Client: The site has an aspartate on a beta strand, lying beside a pair of helices. What protein is this?

Consultant: It is a DUF4177 domain-containing protein from Sphingomonadales, possibly just one domain of it, and the binder is a nanobody. Every structure and outcome here is computed, with nothing measured at the bench.

Client: These are the sequences, numbered sequentially along each chain rather than by an antibody scheme.

Target: MSAGKEFLAWDYHFASEGHSVPSPEFLRTKLTEFYEQGWSLVSAVPYTERGQEGFTTGIMHYLDRVIRP

Starting nanobody: QVQLVESGGGLVQAGGSLRLSCVVSGSDFSSYEYGWYRQAPGKQRELVAAILTTGRPFYVDSVKGRFTISKDNAKKTVYLQMNSLKPEDTADYFCNLQDPYSSSRSVWGQGTQVTVSS

Here is the predicted structure of the unmutated complex.
């Protein structure tokens, strides 16, 4: 196990906010907030919910940070 | 059960001001993010402003400098101060509560109408 790290998954499901009009500026604001809390982005994976084929419906963000002594 | 109740909408002349309120019940108020969205007839609902759990605000470009989002944890209330209103601000305004880790878990109010006459 990786000593001294913790992990977070942030689900940005922008399709639930209407016709999938994501806000890039809101995304930047959220990532800045996570960064200021000590998180680093590890991976961001776009996804499509079943039944919504042909459309990206969200972005799953995986973050980690060092556990502070 | 979580409920959001908006108020403060109405008819106002261009250049005027309104303050919207969103009273939240049935939740741990400080654990969530809150947003104001608006929807004009025949248009998609769009984010206007949001306030993160830390109090960090976010605004879309069309309202920066005119609108201010804030919250009062003691009153479990989210506010949108709207100044220098324009006819294009006319819409139904909706309060939204979102889990800071998943926007797919959100709650909406019923909305309050804002009409800005020229």
């Amino acid at each position: 196990m990786s000593a001294g790290k913790e992990f977070l998954a942030w689900d940005y499901h922008f399709a639930s906010e209407g016709h999938s009009v994501p806000s890039p500026e809101f995304l930047r604001t959220k990532l800045t907030e996570f960064y200021e809390q000590g998180w680093s982005l590890v991976s961001a994976v776009p996804y499509t919910e079943r039944g919504q084929e042909g459309f990206t419906t969200g972005i799953m963000h995986y973050l980690d940070r060092v556990i502070r002594p | 059960q979580v409920q959001l109740v908006e108020s403060g909408g109405g008819l106002v002349q261009a250049g005027g001001s309104l303050r919207l309120s969103c009273v939240v019940s049935g939740s741990d108020f400080s654990s969530y993010e809150y947003g104001w969205y608006r929807q004009a007839p025949g248009k998609q609902r769009e984010l206007v402003a949001a306030i993160l759990t830390t109090g960090r605000p976010f605004y879309v470009d069309s309202v920066k400098g005119r609108f201010t989002i804030s919250k009062d944890n003691a009153k479990k209330t989210v506010y949108l101060q709207m100044n220098s209103l324009k006819p294009e601000d006319t819409a139904d305004y909706f309060c939204n509560l979102q889990d800071p880790y998943s926007s797919s878990r959100s709650v909406w109010g019923q909305g309050t109408q804002v009409t800005v006459s020229s």

How do they meet?

Consultant: CDR3 runs along the target's strand at that aspartate, Asp11. CDR2, with help from CDR1 and the framework, covers the helical face from Glu25 to Glu36. Each design is compared with the baseline, the best one so far.

Client: The first design changes phenylalanine 58 to tryptophan in CDR2 and serine 103 to aspartate in CDR3. What happens?

Consultant: Phe58 rests on the target's Glu25, Phe26 and Thr29, while Ser103 hydrogen-bonds to the backbone of Asp11 and His13. The pair underperforms badly in silico, with no reliable pose. Extra bulk or a negative charge near Asp11 could be responsible.

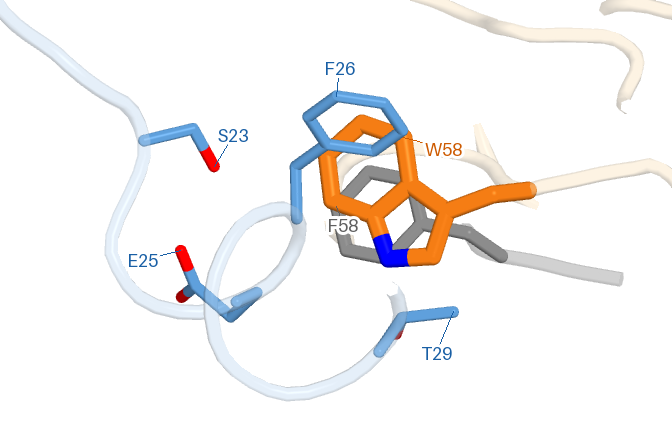
Phenylalanine 58 to tryptophan near target Glu25, Phe26 and Thr29, with the old side chain gray, the new one orange and target residues blue. Throughout, dashed lines are the polar contacts of just the one model drawn; the text follows the consensus of the predictions, so the two can differ.

Client: What about serine 104 to glutamine, in CDR3?

Consultant: The serine hydrogen-bonds to target Asp11 and touches His13. The prediction is essentially unchanged. Glutamine keeps both contacts and reaches target Tyr47, but that extra hydrogen bond brings no evident benefit.

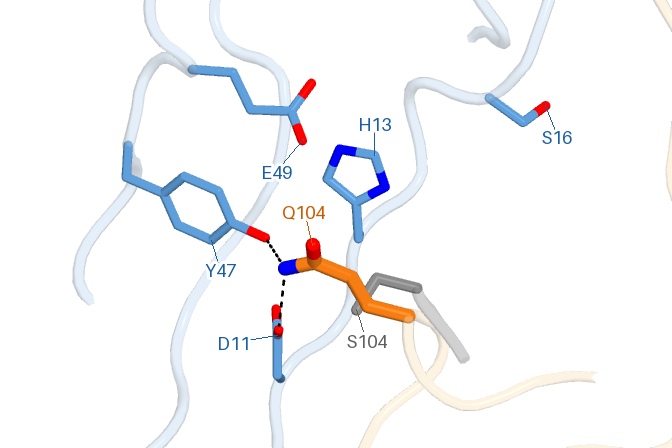
Serine 104 to glutamine, with target Asp11, His13 and Tyr47.

Client: And arginine 56 to lysine in CDR2, with serine 104 to aspartate?

Consultant: Arg56 lies against target Thr29 and forms salt bridges with its Glu33 and Glu36; Ser104 bonds to Asp11. The predicted effect is negative, and the pose becomes uncertain. Repulsion between the new aspartate and Asp11 is plausible, though the lysine may contribute.

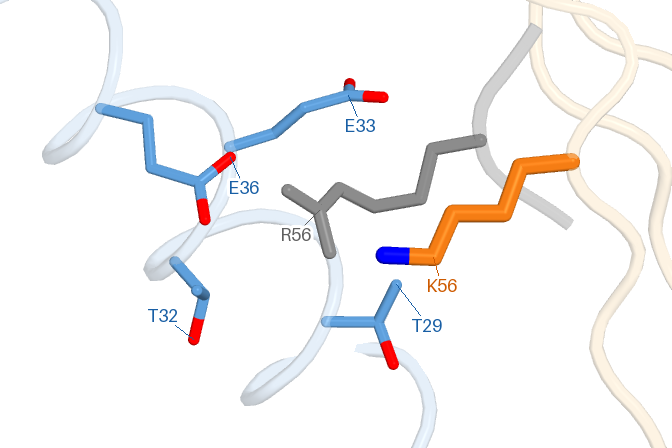
Arginine 56 to lysine, with target Thr29, Glu33 and Glu36.

Client: Suppose the only substitution is arginine 56 to threonine.

Consultant: That gives up the same salt bridges, yet the design holds level in silico. Threonine hydrogen-bonds to target Glu33, while framework Gln44 loses touch with target His19. A positive charge at 56 seems dispensable.

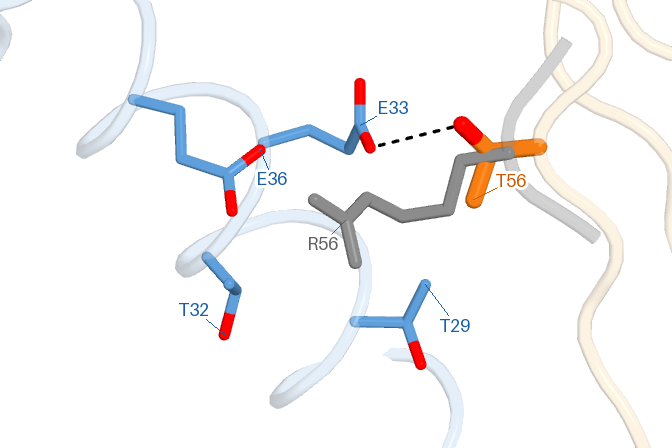
Arginine 56 to threonine, with target Thr29, Glu33 and Glu36.

Client: How does the nanobody's glutamate 33 to isoleucine fare, in CDR1?

Consultant: This glutamate makes a salt bridge with target Lys30. The predicted effect is strongly negative, and no dependable pose emerges. Isoleucine cannot pair with the lysine's charge, which suggests that the bridge helps anchor the complex.

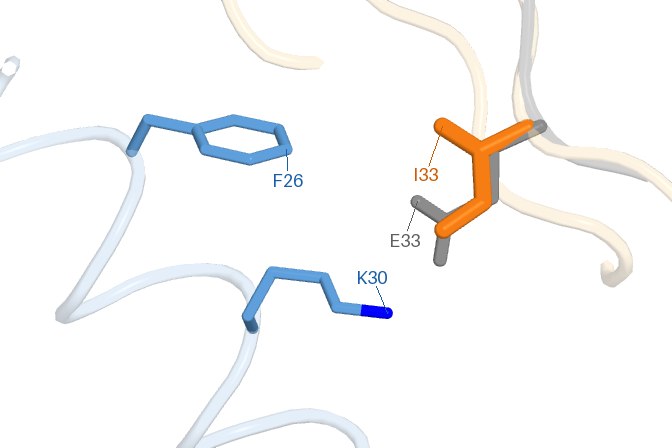
Nanobody glutamate 33 to isoleucine, laid onto the earlier pose beside target Phe26 and Lys30.

Client: Next come proline 100 to arginine and tyrosine 101 to glutamate, both in CDR3.

Consultant: Pro100's backbone hydrogen-bonds to target Lys30. Tyr101 nestles against Leu8 and Phe34 and pairs its backbone with Asp11. This design underperforms in silico, and its placement is unresolved. Losing proline's rigidity or putting a charge on a hydrophobic patch could each explain it.

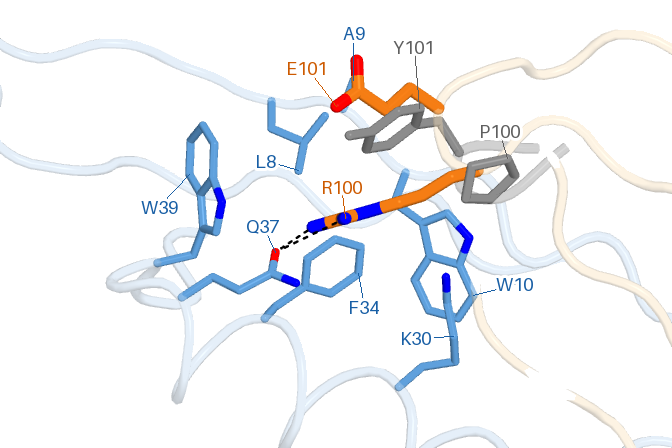
Proline 100 to arginine and tyrosine 101 to glutamate, with target Leu8, Lys30 and Phe34.

Client: What does threonine 54 to phenylalanine do in CDR2?

Consultant: Thr54 touches target Glu33 and hydrogen-bonds to it. The predicted effect is neutral. Phenylalanine rests on the target's Glu33 and Gln37 and has a backbone hydrogen bond to that glutamate, but the Arg56 bridge to it and the Ser104 bond to Asp11 disappear. Gains and losses may cancel.

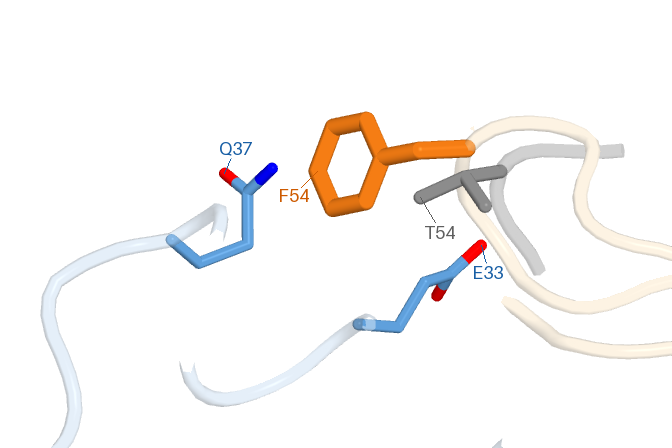
Threonine 54 to phenylalanine, with target Glu33 and Gln37.

Client: And threonine 54 to serine?

Consultant: Starting from the same contacts with target Glu33, this one outperforms in silico and becomes the baseline. Serine bonds to the glutamate through both side chain and backbone, and neighboring Thr53 joins in. Leu52 shifts from target Phe26 to Thr29, and framework Lys64 pairs with Glu25, while Gln44 and Ala50 lose their contacts. Dropping the methyl group may let the loop settle around the carboxylate.

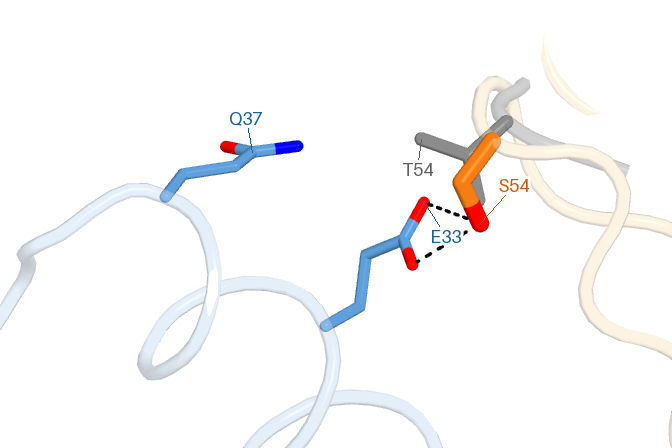
Threonine 54 to serine, with target Glu33 and Gln37.

Client: Now serine 102 to lysine with serine 103 to aspartate, in CDR3?

Consultant: Ser102 hydrogen-bonds to target Asp11, and Ser103 holds the backbone of Asp11 and His13. The pair underperforms by a wide margin in silico, without a credible pose. Both designs containing Asp103 have fared this way, so an acid beside this acidic site is suspect, although neither isolates it.

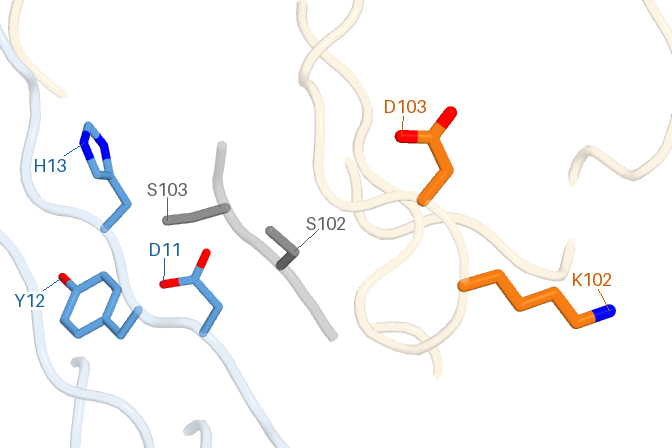
Serine 102 to lysine and serine 103 to aspartate, laid onto the earlier pose with target Asp11, Tyr12 and His13.

Client: Take phenylalanine 58 to leucine and serine 104 to leucine.

Consultant: Phe58 covers target Glu25, Phe26 and Thr29; Ser104 contacts Asp11 and His13. In silico the result is a tie. Leu58 covers the same residues, so an aromatic ring appears optional. Leu104 keeps only His13, and the Lys64 bridge and some CDR2 bonds to target Glu33 go, at no net predicted cost.

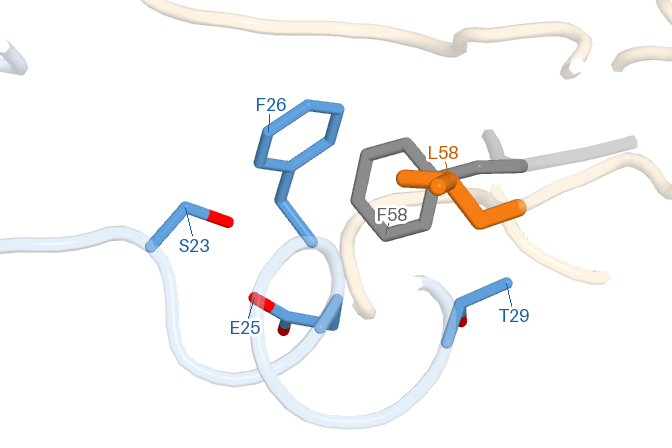
Phenylalanine 58 to leucine, with target Glu25, Phe26 and Thr29.

Client: What about serine 103 to asparagine?

Consultant: The serine's partners are the backbones of target Asp11 and His13. The predicted effect is positive, so Asn103 joins Ser54 in the baseline. Asparagine preserves those bonds, packs against Tyr12 and His13, and adds a hydrogen bond to Glu17 and a backbone one to Ser16. Its neutral amide can donate to a carboxylate that aspartate would repel, which probably helps.

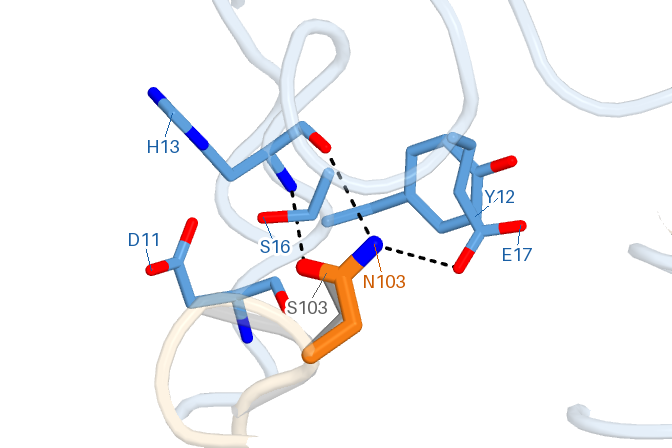
Serine 103 to asparagine, with target Asp11, Tyr12, His13, Ser16 and Glu17.

Client: And leucine 52 to isoleucine, in CDR2?

Consultant: Leu52 sits against the target's Thr29, Lys30 and Glu33. The design underperforms sharply in silico. Isoleucine retains only Glu33, while framework Leu47 leaves target Phe26 and Asn103 loses Ser16. The two side chains are isomers, so branching nearer the backbone probably spoils the fit.

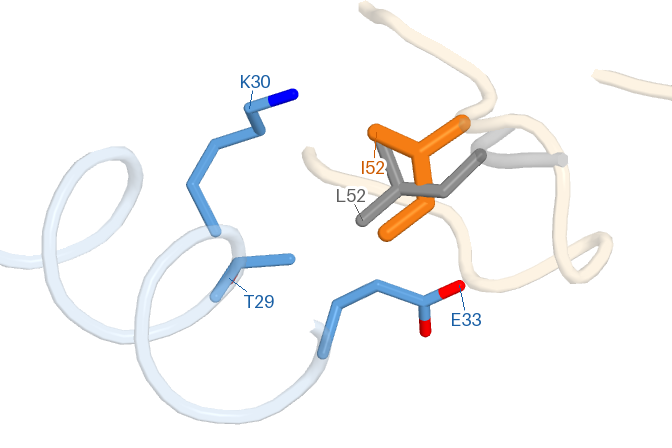
Leucine 52 to isoleucine, with target Thr29, Lys30 and Glu33.

Client: How about threonine 53 to asparagine in CDR2, plus glutamine 98 to tyrosine in CDR3?

Consultant: In the baseline, Thr53 hydrogen-bonds to target Glu33, and Gln98 to target Glu17. The predicted effect is large and negative, with no trustworthy pose. Either bond may be disrupted, or tyrosine may crowd the interface; the pair cannot tell us which.

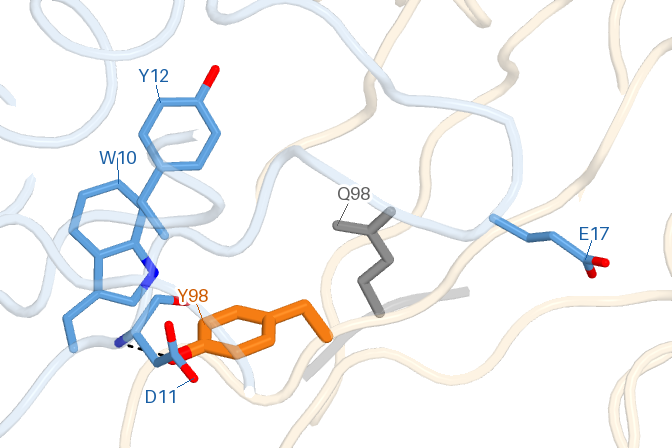
Glutamine 98 to tyrosine, with target Trp10, Asp11, Tyr12 and Glu17.

Client: Then serine 102 to lysine with serine 106 to glutamine, both in CDR3?

Consultant: Ser102 hydrogen-bonds to target Asp11, while Ser106 has no lasting contact. This design outperforms substantially in silico, and both substitutions enter the baseline. Lys102 lies against Asp11 and forms a salt bridge, whereas Gln106 only grazes Ser16. The Leu47 contact with Phe26 and the Asn103 bond to Ser16 are lost. Charge pairing is an attractive explanation, but neither substitution appears alone. Lysine's earlier poor showing now points more toward its companion, Asp103.

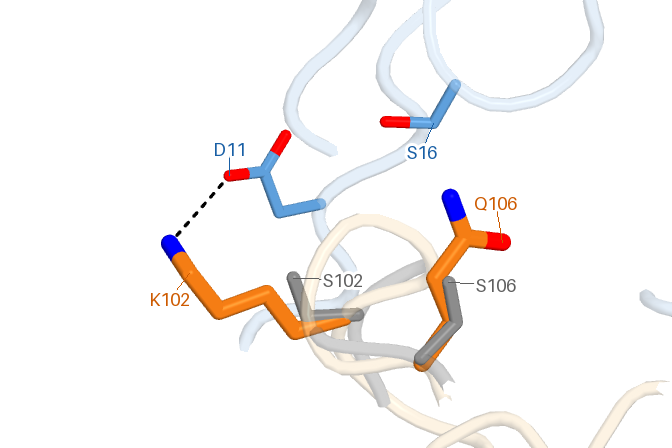
Serine 102 to lysine and serine 106 to glutamine, with target Asp11 and Ser16.

Client: What follows from phenylalanine 58 to alanine?

Consultant: The ring still covers target Glu25, Phe26 and Thr29. Removing it has a heavily negative predicted effect. Alanine misses Glu25, and although Ala50 regains Phe26, the nanobody's Tyr37 and Gln98 lose target Glu17, and Thr53 loses target Glu33. Since leucine was tolerated, hydrophobic bulk here probably helps seat the wider interface.

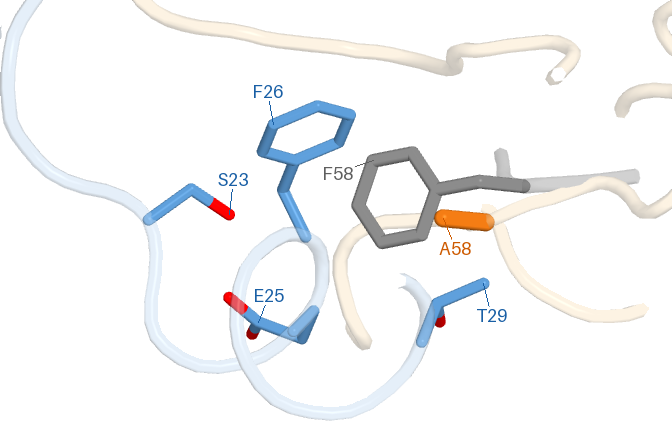
Phenylalanine 58 to alanine, with target Glu25, Phe26 and Thr29.

Client: And asparagine 103 to threonine?

Consultant: Asn103 bonds to the target strand's backbone and Glu17, and packs against Tyr12 and His13. Threonine underperforms markedly in silico. The strand bonds survive, but the Glu17 bond and His13 packing vanish. Gln106 gains a bond to Ser16, while CDR2 loses contacts with target Thr29 and Glu33. The shorter, branched side chain probably cannot span the site as the amide does.

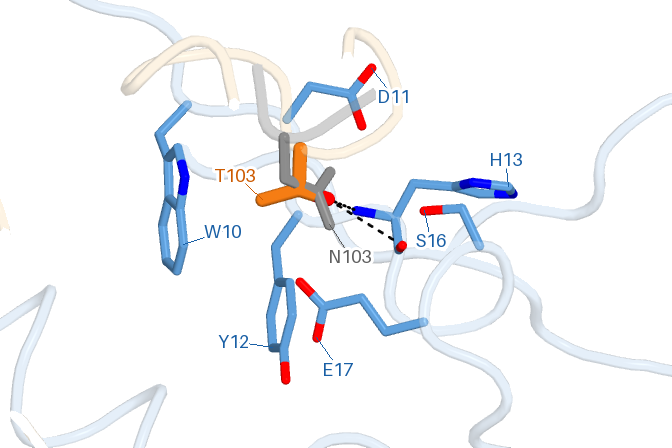
Asparagine 103 to threonine, with target Asp11, Tyr12, His13 and Glu17.

Client: Which design is best overall?

Consultant: The one combining threonine 54 to serine, serine 102 to lysine, serine 103 to asparagine and serine 106 to glutamine. It far outperforms the start in silico, with a confidently predicted interface.

Final nanobody: QVQLVESGGGLVQAGGSLRLSCVVSGSDFSSYEYGWYRQAPGKQRELVAAILTSGRPFYVDSVKGRFTISKDNAKKTVYLQMNSLKPEDTADYFCNLQDPYKNSRQVWGQGTQVTVSS

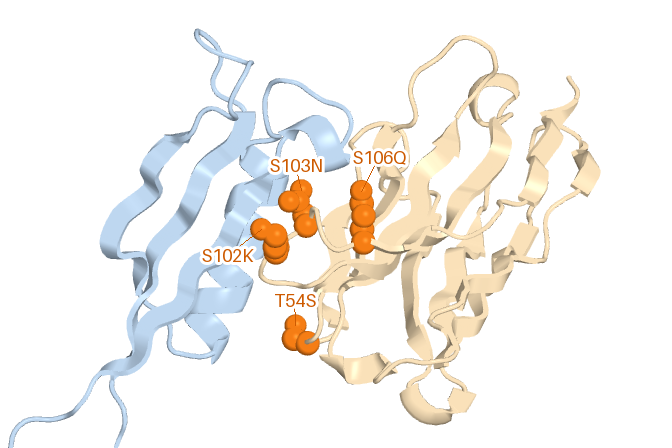
The final complex, with the target pale blue, the nanobody pale orange and the changed side chains as orange spheres.

Client: So what does this target want from a binder?

Consultant: Along the strand, the predictions favor CDR3 backbone pairing with Asp11 and an asparagine at 103 that reaches target Glu17. They also favor lysine at 102 facing Asp11, at least alongside Gln106. Pro100 and Tyr101, the latter on target Leu8 and Phe34, look worth keeping, though they were only changed together.

On the helical face, they favor the nanobody's Glu33 opposite target Lys30, leucine at 52, hydrogen-bond donors such as Thr53 and Ser54 around target Glu33, and a sizeable hydrophobic residue at 58 over Phe26. Positions 56 and 104 are more forgiving.

They disfavor isoleucine at nanobody position 33 or 52, alanine at 58 and threonine at 103. Every design adding an acid to CDR3 also underperforms in silico, always with a second substitution, so negative charge near Asp11 and Glu17 is probably best avoided.